# An antibody Fv against a MarR family regulator, one swap at a time

The surface this binder covers is mostly loop: an exposed stretch of proline, leucines and phenylalanine, bordered by polar and positively charged side chains, some of them on helices. It belongs to a MarR family transcriptional regulator from Bacillales, and the sequence used may be one domain of that protein.

Target: MNLTQQQQTVLLALTTEWQSPRQISEQLSHENGDLSTVNQSLKELMREGLVQTNPLLFGLYRLTAQGVDTKEELDKDQ

Starting Fv: VH: QVQLVQSGAEVQKPGASVKVSCKASGYDFTYMSSNWVRQATGQGLEWMGWMHNQLGVIGYAQKFQGRVTLTRNTSISTAYMELTSLRSEDTAVYYCATSARKSDTDRHSRLYWGQGTLVTVSS VL: DIQLTQSPSSLSASVGDSVTITCRASQGIGDDLAWYQQRPGKVPEVLIYAASKLFSGVPSRFSGSGSGTDFTLTISSLQPEDVATYYCQKLLPMDYTFGQGTRLEIK

The predicted pose of the binder on its target:
């Protein structure tokens, strides 16, 4: 799985709690926290199966089980 | 409030295609999702697919994979569902539904439904 | 593919009764389940999300419980307007299919 640095940064900011792109953005540096960039990362992370939303909680995102595993592997490599 | 206005009823022959539109108003279309659900008379709800209007991420129900296509035109706040290779069993009311929020800071999503579009498939 | 099976298929109860409807998933789905009400001739409305969380504006007589494979919707103190068909829906990533429904009637 080849995640970009920005995608990894966004993934590491997520948990199993529901968060908005603005909440995610506020956890990141100015360069990484632009909402357009966060949203593009969320789109790709959803395509990879690492992040989910649902049809009833629009605009809120959390890690999938695969996303948790991937985050843990990234944390081990830090 | 959000309103979803769907295109009118359609009569189609087996083997044809139908494309139902769903025009949204009230909130910004990019703060909405697009769900498509159908219901034949006296039958249960069938989820067909979902789309994130801003991000363009789409999920299709396995039953409809290969026959259904979801699209949108954000400039006119409209979502579309196209179903191909129609059969008589596809006769149903087709609904668009949205989970929408007011802004990027609003954590409260609300669910709205279109009025439904009757599609009749007959010889 | 994960199947949702609701039970009972239909039930009849009196105003003031407490009723319980169940939804069983063929594999564990955590809390990724919602409950809907569809009154006759109306569009569906969501009642519960995340298995147990009440959606905004839903009366507190509705409650949801369960996780994994077994979920319940409970209506305490049944009201005449609760005549409806009730559906569970799984909220798995990219898979939002419904159960087959449970029809509730008032005696």

Numbering runs sequentially along each chain and follows no antibody scheme. Binder residues carry the label VH or VL, and unlabelled residues are the target's. All structures and outcomes here are computed rather than measured, so real binding may differ.

In the starting model, both antibody chains gather around the target loop from P55 to F58. VH CDR-H2 also reaches the helix bearing K43 and M46, while acidic binder residues pair with R22 and R62. This design is our first running best.

## Mutant 1

Q: VH H52, in CDR-H2, rests against target F58 and hydrogen-bonds to Y61. Does H to N at position 52 reduce predicted binding?

A: Yes, it reduces it. Asparagine keeps the bond to Y61 but loses F58, as does VH R101. New contacts from VH Y31 and VH L55 do not compensate, which suggests that the histidine ring matters beyond its hydrogen bond.

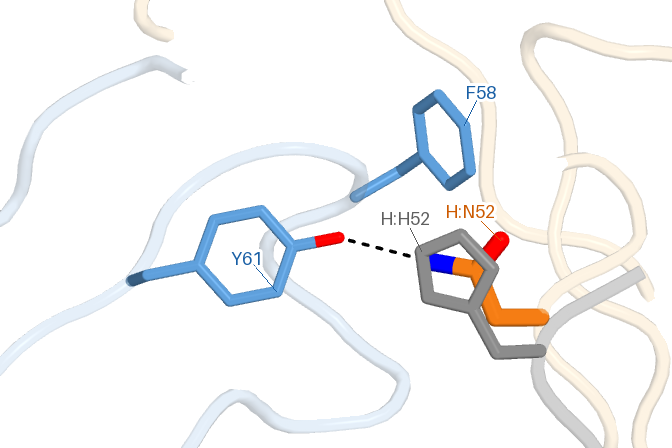
VH H to N at position 52, with the old side chain gray, the new one orange, and target F58 and Y61 blue. Only one of the repeated predictions is pictured each time, with dashes for its possible hydrogen bonds; the text goes by what most predictions agree on, which may be fewer bonds.

## Mutant 2

Q: VH V57, in CDR-H2, lies against target K43 and M46. Can you tell me whether V to D at position 57 makes a weaker predicted binder?

A: Yes, a far weaker one, with no reliable placement on the target. Despite the nearby lysine, this spot probably needs nonpolar contact, and burying a carboxylate is costly.

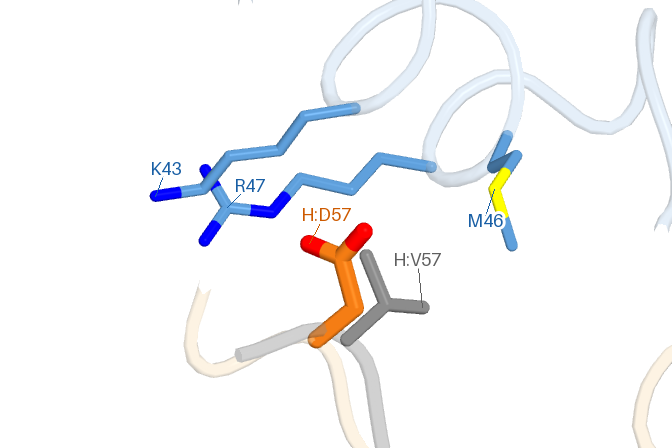
VH V to D at position 57, laid onto the earlier design's pose beside target K43, M46 and R47.

## Mutant 3

Q: VH S99, in CDR-H3, touches target L56 and hydrogen-bonds to the backbone of L56 and F58. What happens to binding with S to Y at position 99?

A: It is predicted to fall sharply, and the complex becomes uncertain. Tyrosine probably cannot fit where serine sits so close to the target backbone.

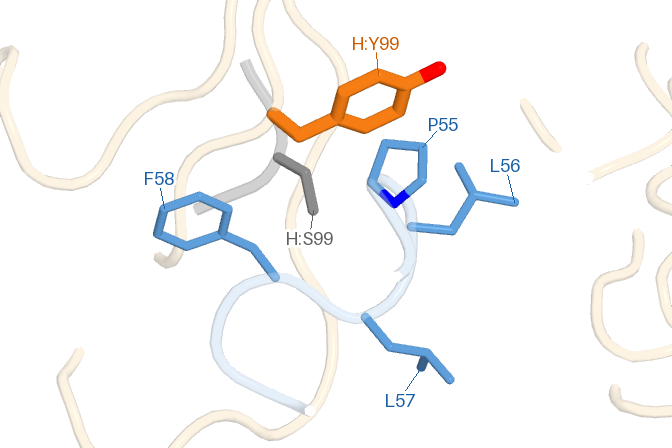
VH S to Y at position 99, with target P55, L56, L57 and F58.

## Mutant 4

Q: VH R101, in CDR-H3, leans on target F58. Does R to L at position 101 reduce modelled binding?

A: Yes, it does. Leucine only grazes F58 and G59, and VH V57 loses K43. Although more hydrophobic, leucine may lack the reach of arginine, whose long chain and flat tip can lie along a ring.

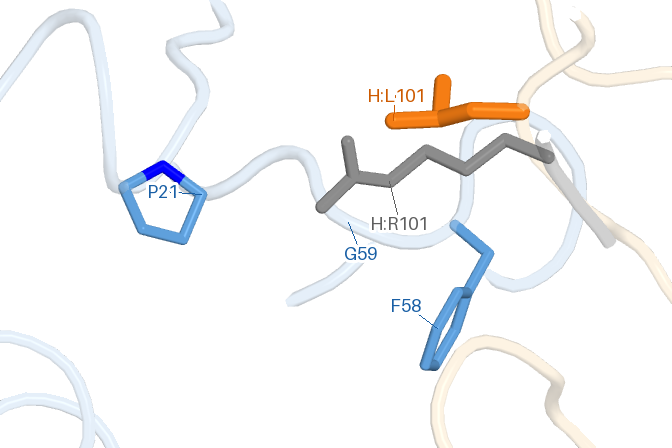
VH R to L at position 101, with target P21, F58 and G59.

## Mutant 5

Q: Return to VH S99 and its bonds to the backbone of target L56 and F58. Might S to N at position 99 make a weaker binder?

A: Yes, the prediction is weaker. Asparagine touches P55 and L56 and bonds to the P55 backbone instead, while VH R101 loses F58 and VH S109 loses L57. Even a modest increase in size seems to displace neighbouring parts of CDR-H3.

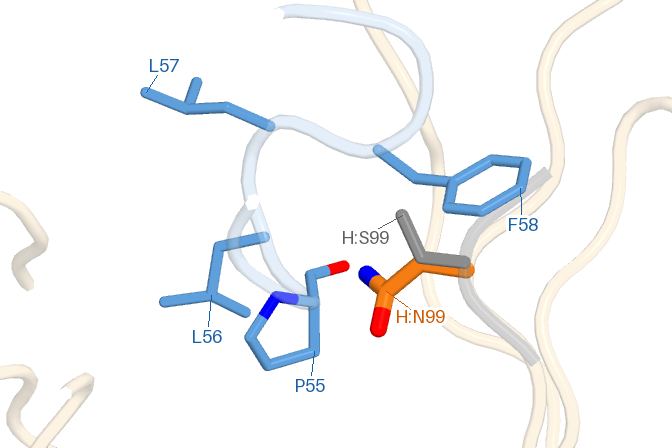
VH S to N at position 99, with target P55, L56, L57 and F58.

## Mutant 6

Q: VH M32, in CDR-H1, only brushes target F58. What happens to binding with M to F at position 32?

A: Predicted binding drops steeply, and no dependable arrangement emerges. So faint a contact cannot explain this; perhaps methionine supports the shape of its own loop.

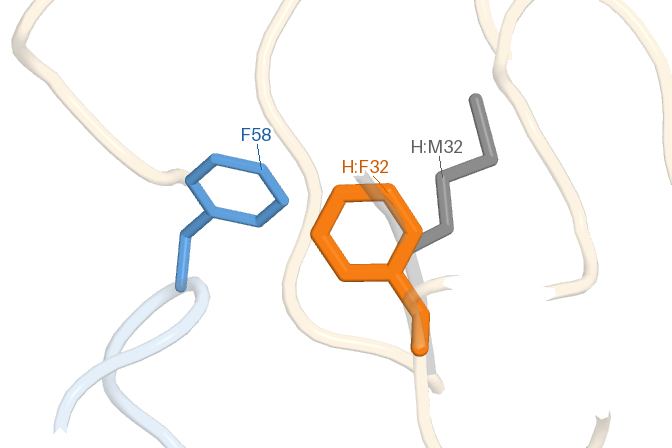
VH M to F at position 32, with target F58.

## Mutant 7

Q: VL M94, in CDR-L3, makes no consistent contact with the target. Does M to L at position 94 reduce predicted binding?

A: No, it increases it, and this mutant becomes the running best. Leucine has no lasting target contact either, and VL L91 loses P55, so the contacts do not explain the gain. An effect on the shape of CDR-L3 is one possibility.

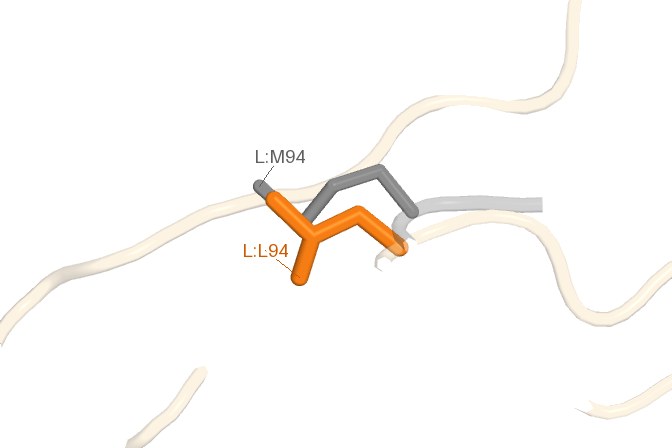
VL M to L at position 94, with no target residue near enough to draw.

## Mutant 8

Q: We now carry VL L94 forward. Nearby in CDR-L3, VL Y96 sits against target P55. Would you say Y to H at position 96 makes a weaker binder?

A: Yes, much weaker in the model. Histidine still meets P55, although VH V57 loses K43. Aromatic rings pair well with proline, and the smaller, more polar ring may do that job poorly.

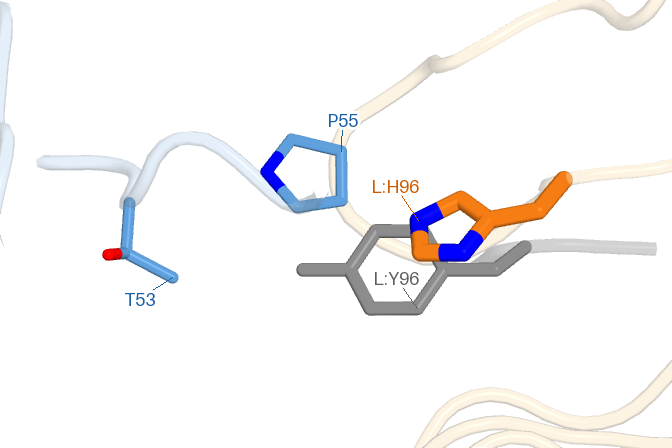
VL Y to H at position 96, with target T53 and P55.

## Mutant 9

Q: In the running best, VH R101 both touches target F58 and hydrogen-bonds to its backbone. What happens to binding with R to P at position 101?

A: It is expected to go down. Proline still touches F58 but cannot donate a hydrogen bond. VH Y27 and VH Y31 gain F58, while VH H52 loses both F58 and Y61. Like leucine, proline probably lacks the reach and polar tip useful here.

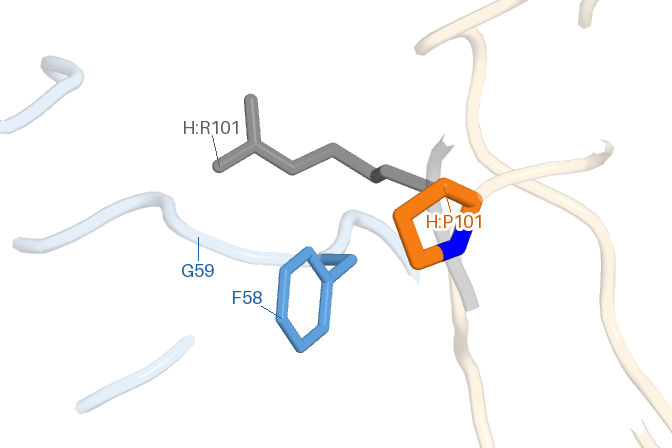
VH R to P at position 101, with target F58 and G59.

## Mutant 10

Q: VL P93, in CDR-L3, nestles against target Q52 and T64. Does P to G at position 93 reduce computed binding?

A: Yes, it reduces it. Glycine loses T64 and hardly reaches Q52, although VL D32 gains a hydrogen bond to Q52. Removing the ring probably costs both contact surface and loop stiffness.

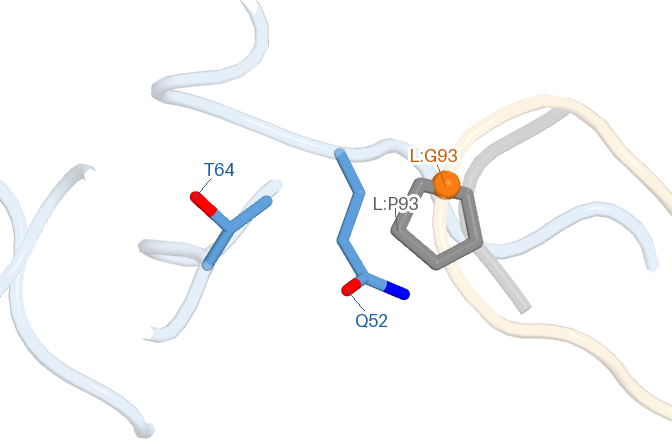
VL P to G at position 93, with target Q52 and T64.

## Mutant 11

Q: VH Y31, in CDR-H1, just skims target F58. Can you tell me whether Y to F at position 31 makes a weaker binder?

A: Not weaker, just about equivalent in the prediction, so the running best stands. Phenylalanine skims F58 too, suggesting that the hydroxyl contributes little.

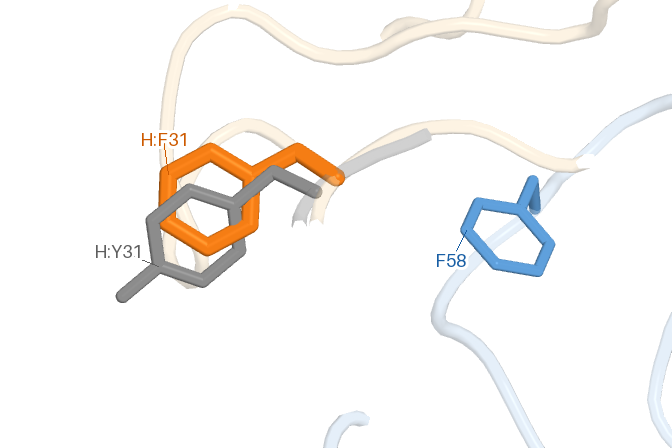
VH Y to F at position 31, with target F58.

## Mutant 12

Q: Consider VH M32 again, with its glancing contact to target F58. What happens to binding with M to R at position 32?

A: It is predicted to go far down, and the model cannot settle on a complex. With both an aromatic and a charged replacement faring badly, a structural role for methionine looks plausible.

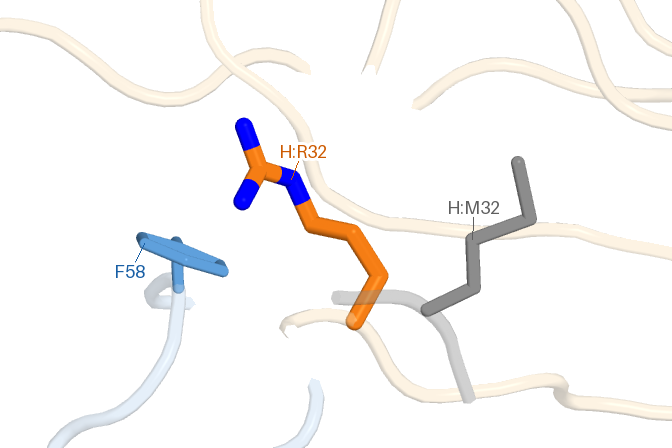
VH M to R at position 32, with target F58.

## Mutant 13

Q: VL Y96 rests on target P55. Does Y to R at position 96 reduce predicted binding?

A: Yes, greatly, leaving no trustworthy pose to inspect. Arginine removes the ring and brings positive charge toward an already basic site. Together with the histidine result, this points to a preference for tyrosine's broad, neutral ring.

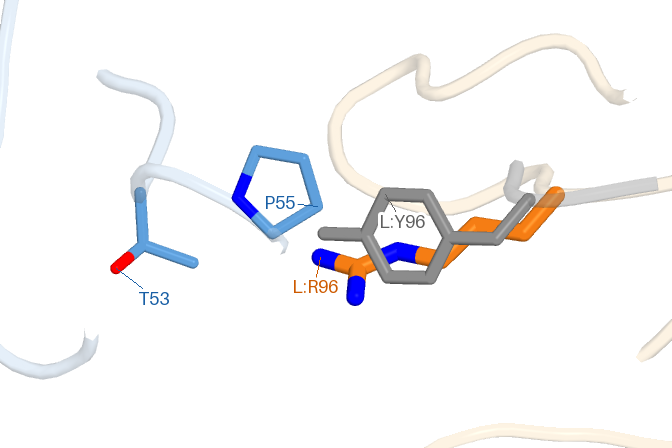
VL Y to R at position 96, with target T53 and P55.

## Mutant 14

Q: With VL L94 in place, VH H52 still contacts target F58 and bonds to Y61. Might H to N at position 52 make a weaker binder in this background?

A: Yes, it is predicted to be far weaker than the running best. Again the Y61 bond survives and the F58 contact goes; this time VH L55 also loses K43, and VL L91 loses L56. The repeat supports a role for the ring.

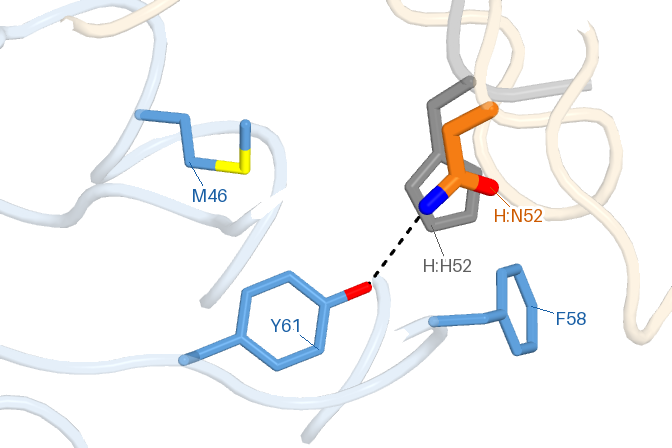
VH H to N at position 52, with target M46, F58 and Y61.

## Mutant 15

Q: VH S33, in CDR-H1, touches target F58. What happens to binding with S to Y at position 33?

A: It is expected to stay about level, and the swap is not kept. Tyrosine lies against P55 and F58 and hydrogen-bonds to T53 and the backbone of N54 and G59. VL L91 loses L56, however, so accommodating the ring may cost what the new contacts earn.

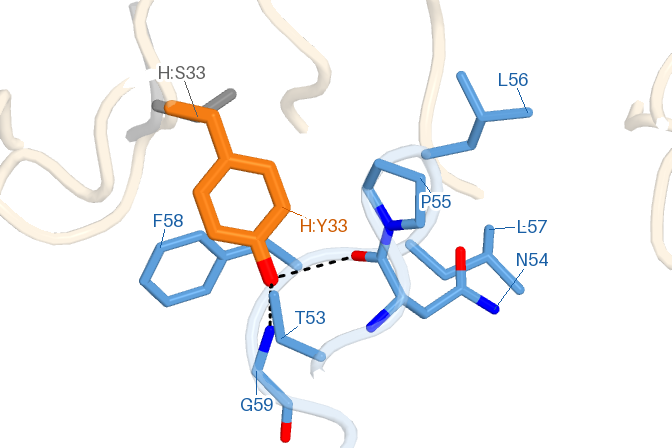
VH S to Y at position 33, with the target loop from T53 to G59.

## Mutant 16

Q: VL Y49, a framework residue, lies against target L57. Would you say Y to T at position 49 makes a weaker binder?

A: Not weaker, roughly equivalent in the model, and the running best is unchanged. Threonine makes only faint contact with N54, L56 and L57, so close packing from this position appears dispensable.

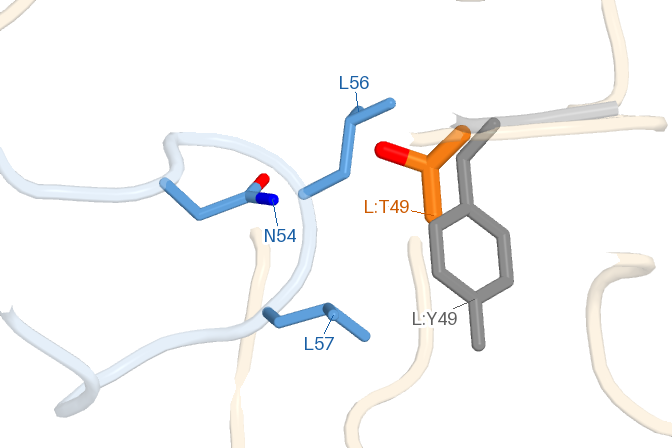
VL Y to T at position 49, with target N54, L56 and L57.

## Mutant 17

Q: VH S33 remains against target F58 in the running best. Does S to D at position 33 reduce predicted binding?

A: No, it increases it, giving a new running best. Aspartate keeps F58, VH R101 gains G59, and VL L91 gains N54 and P55, while VH S99 lets go of L56 and VH S109 of L57. The aspartate shows no salt bridge to the target, so the benefit may come from a resettling around the target loop, though the contacts leave the cause open.

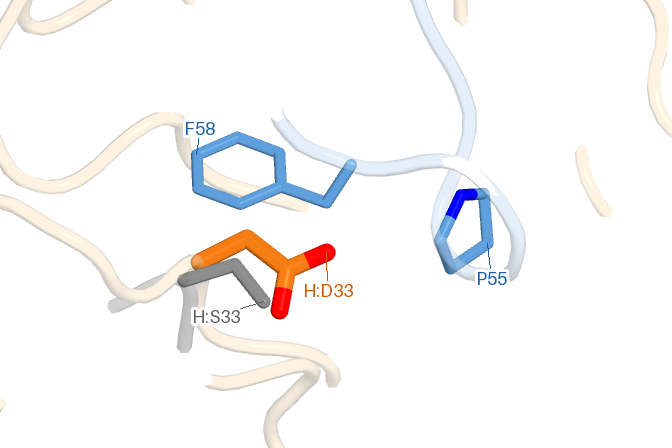
VH S to D at position 33, with target P55 and F58.

## The overall best design

The best design combines VL M to L at position 94 with VH S to D at position 33. Its predicted binding is far better than that of the start, and its interface is modelled with confidence.

Final Fv: VH: QVQLVQSGAEVQKPGASVKVSCKASGYDFTYMDSNWVRQATGQGLEWMGWMHNQLGVIGYAQKFQGRVTLTRNTSISTAYMELTSLRSEDTAVYYCATSARKSDTDRHSRLYWGQGTLVTVSS VL: DIQLTQSPSSLSASVGDSVTITCRASQGIGDDLAWYQQRPGKVPEVLIYAASKLFSGVPSRFSGSGSGTDFTLTISSLQPEDVATYYCQKLLPLDYTFGQGTRLEIK

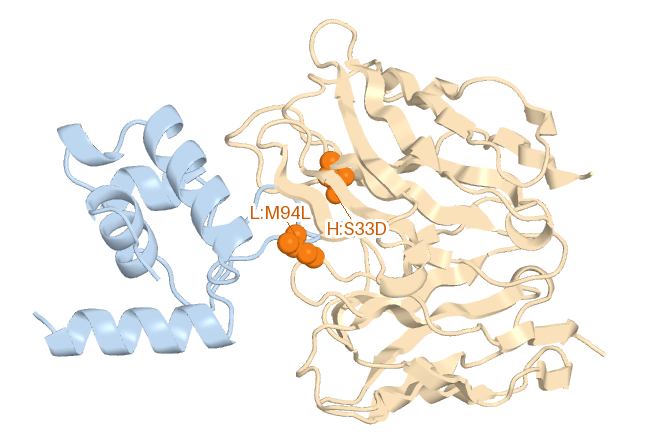
The whole final complex, with the target pale blue, the binder pale orange, and side chains that differ from the start as orange spheres.

## What this target wants from a binder

The predictions favor rings around the target's exposed loop: VL Y96 against P55, VH H52 against F58 while bonding to Y61, and VL P93 against Q52 and T64. They favor a small hydrogen-bonding serine at VH 99 beside the loop's backbone, a long arginine at VH 101, and a nonpolar valine at VH 57 against the helix. Salt bridges from VH D104 to R22 and VL D32 to R62 appear in both the starting and final models, although no swap tests them.

The predicted gains come from aspartate at VH 33 and leucine at VL 94, probably indirectly, whereas the added contacts of tyrosine at VH 33 bring no clear advantage. VH 31 and VL 49 tolerate the swaps tried. The predictions argue against adding bulk at VH 99, placing an acid at VH 57, shrinking or removing the rings at VH 52, VL 93 and VL 96, and putting phenylalanine or arginine in place of VH M32, however little of the target it touches.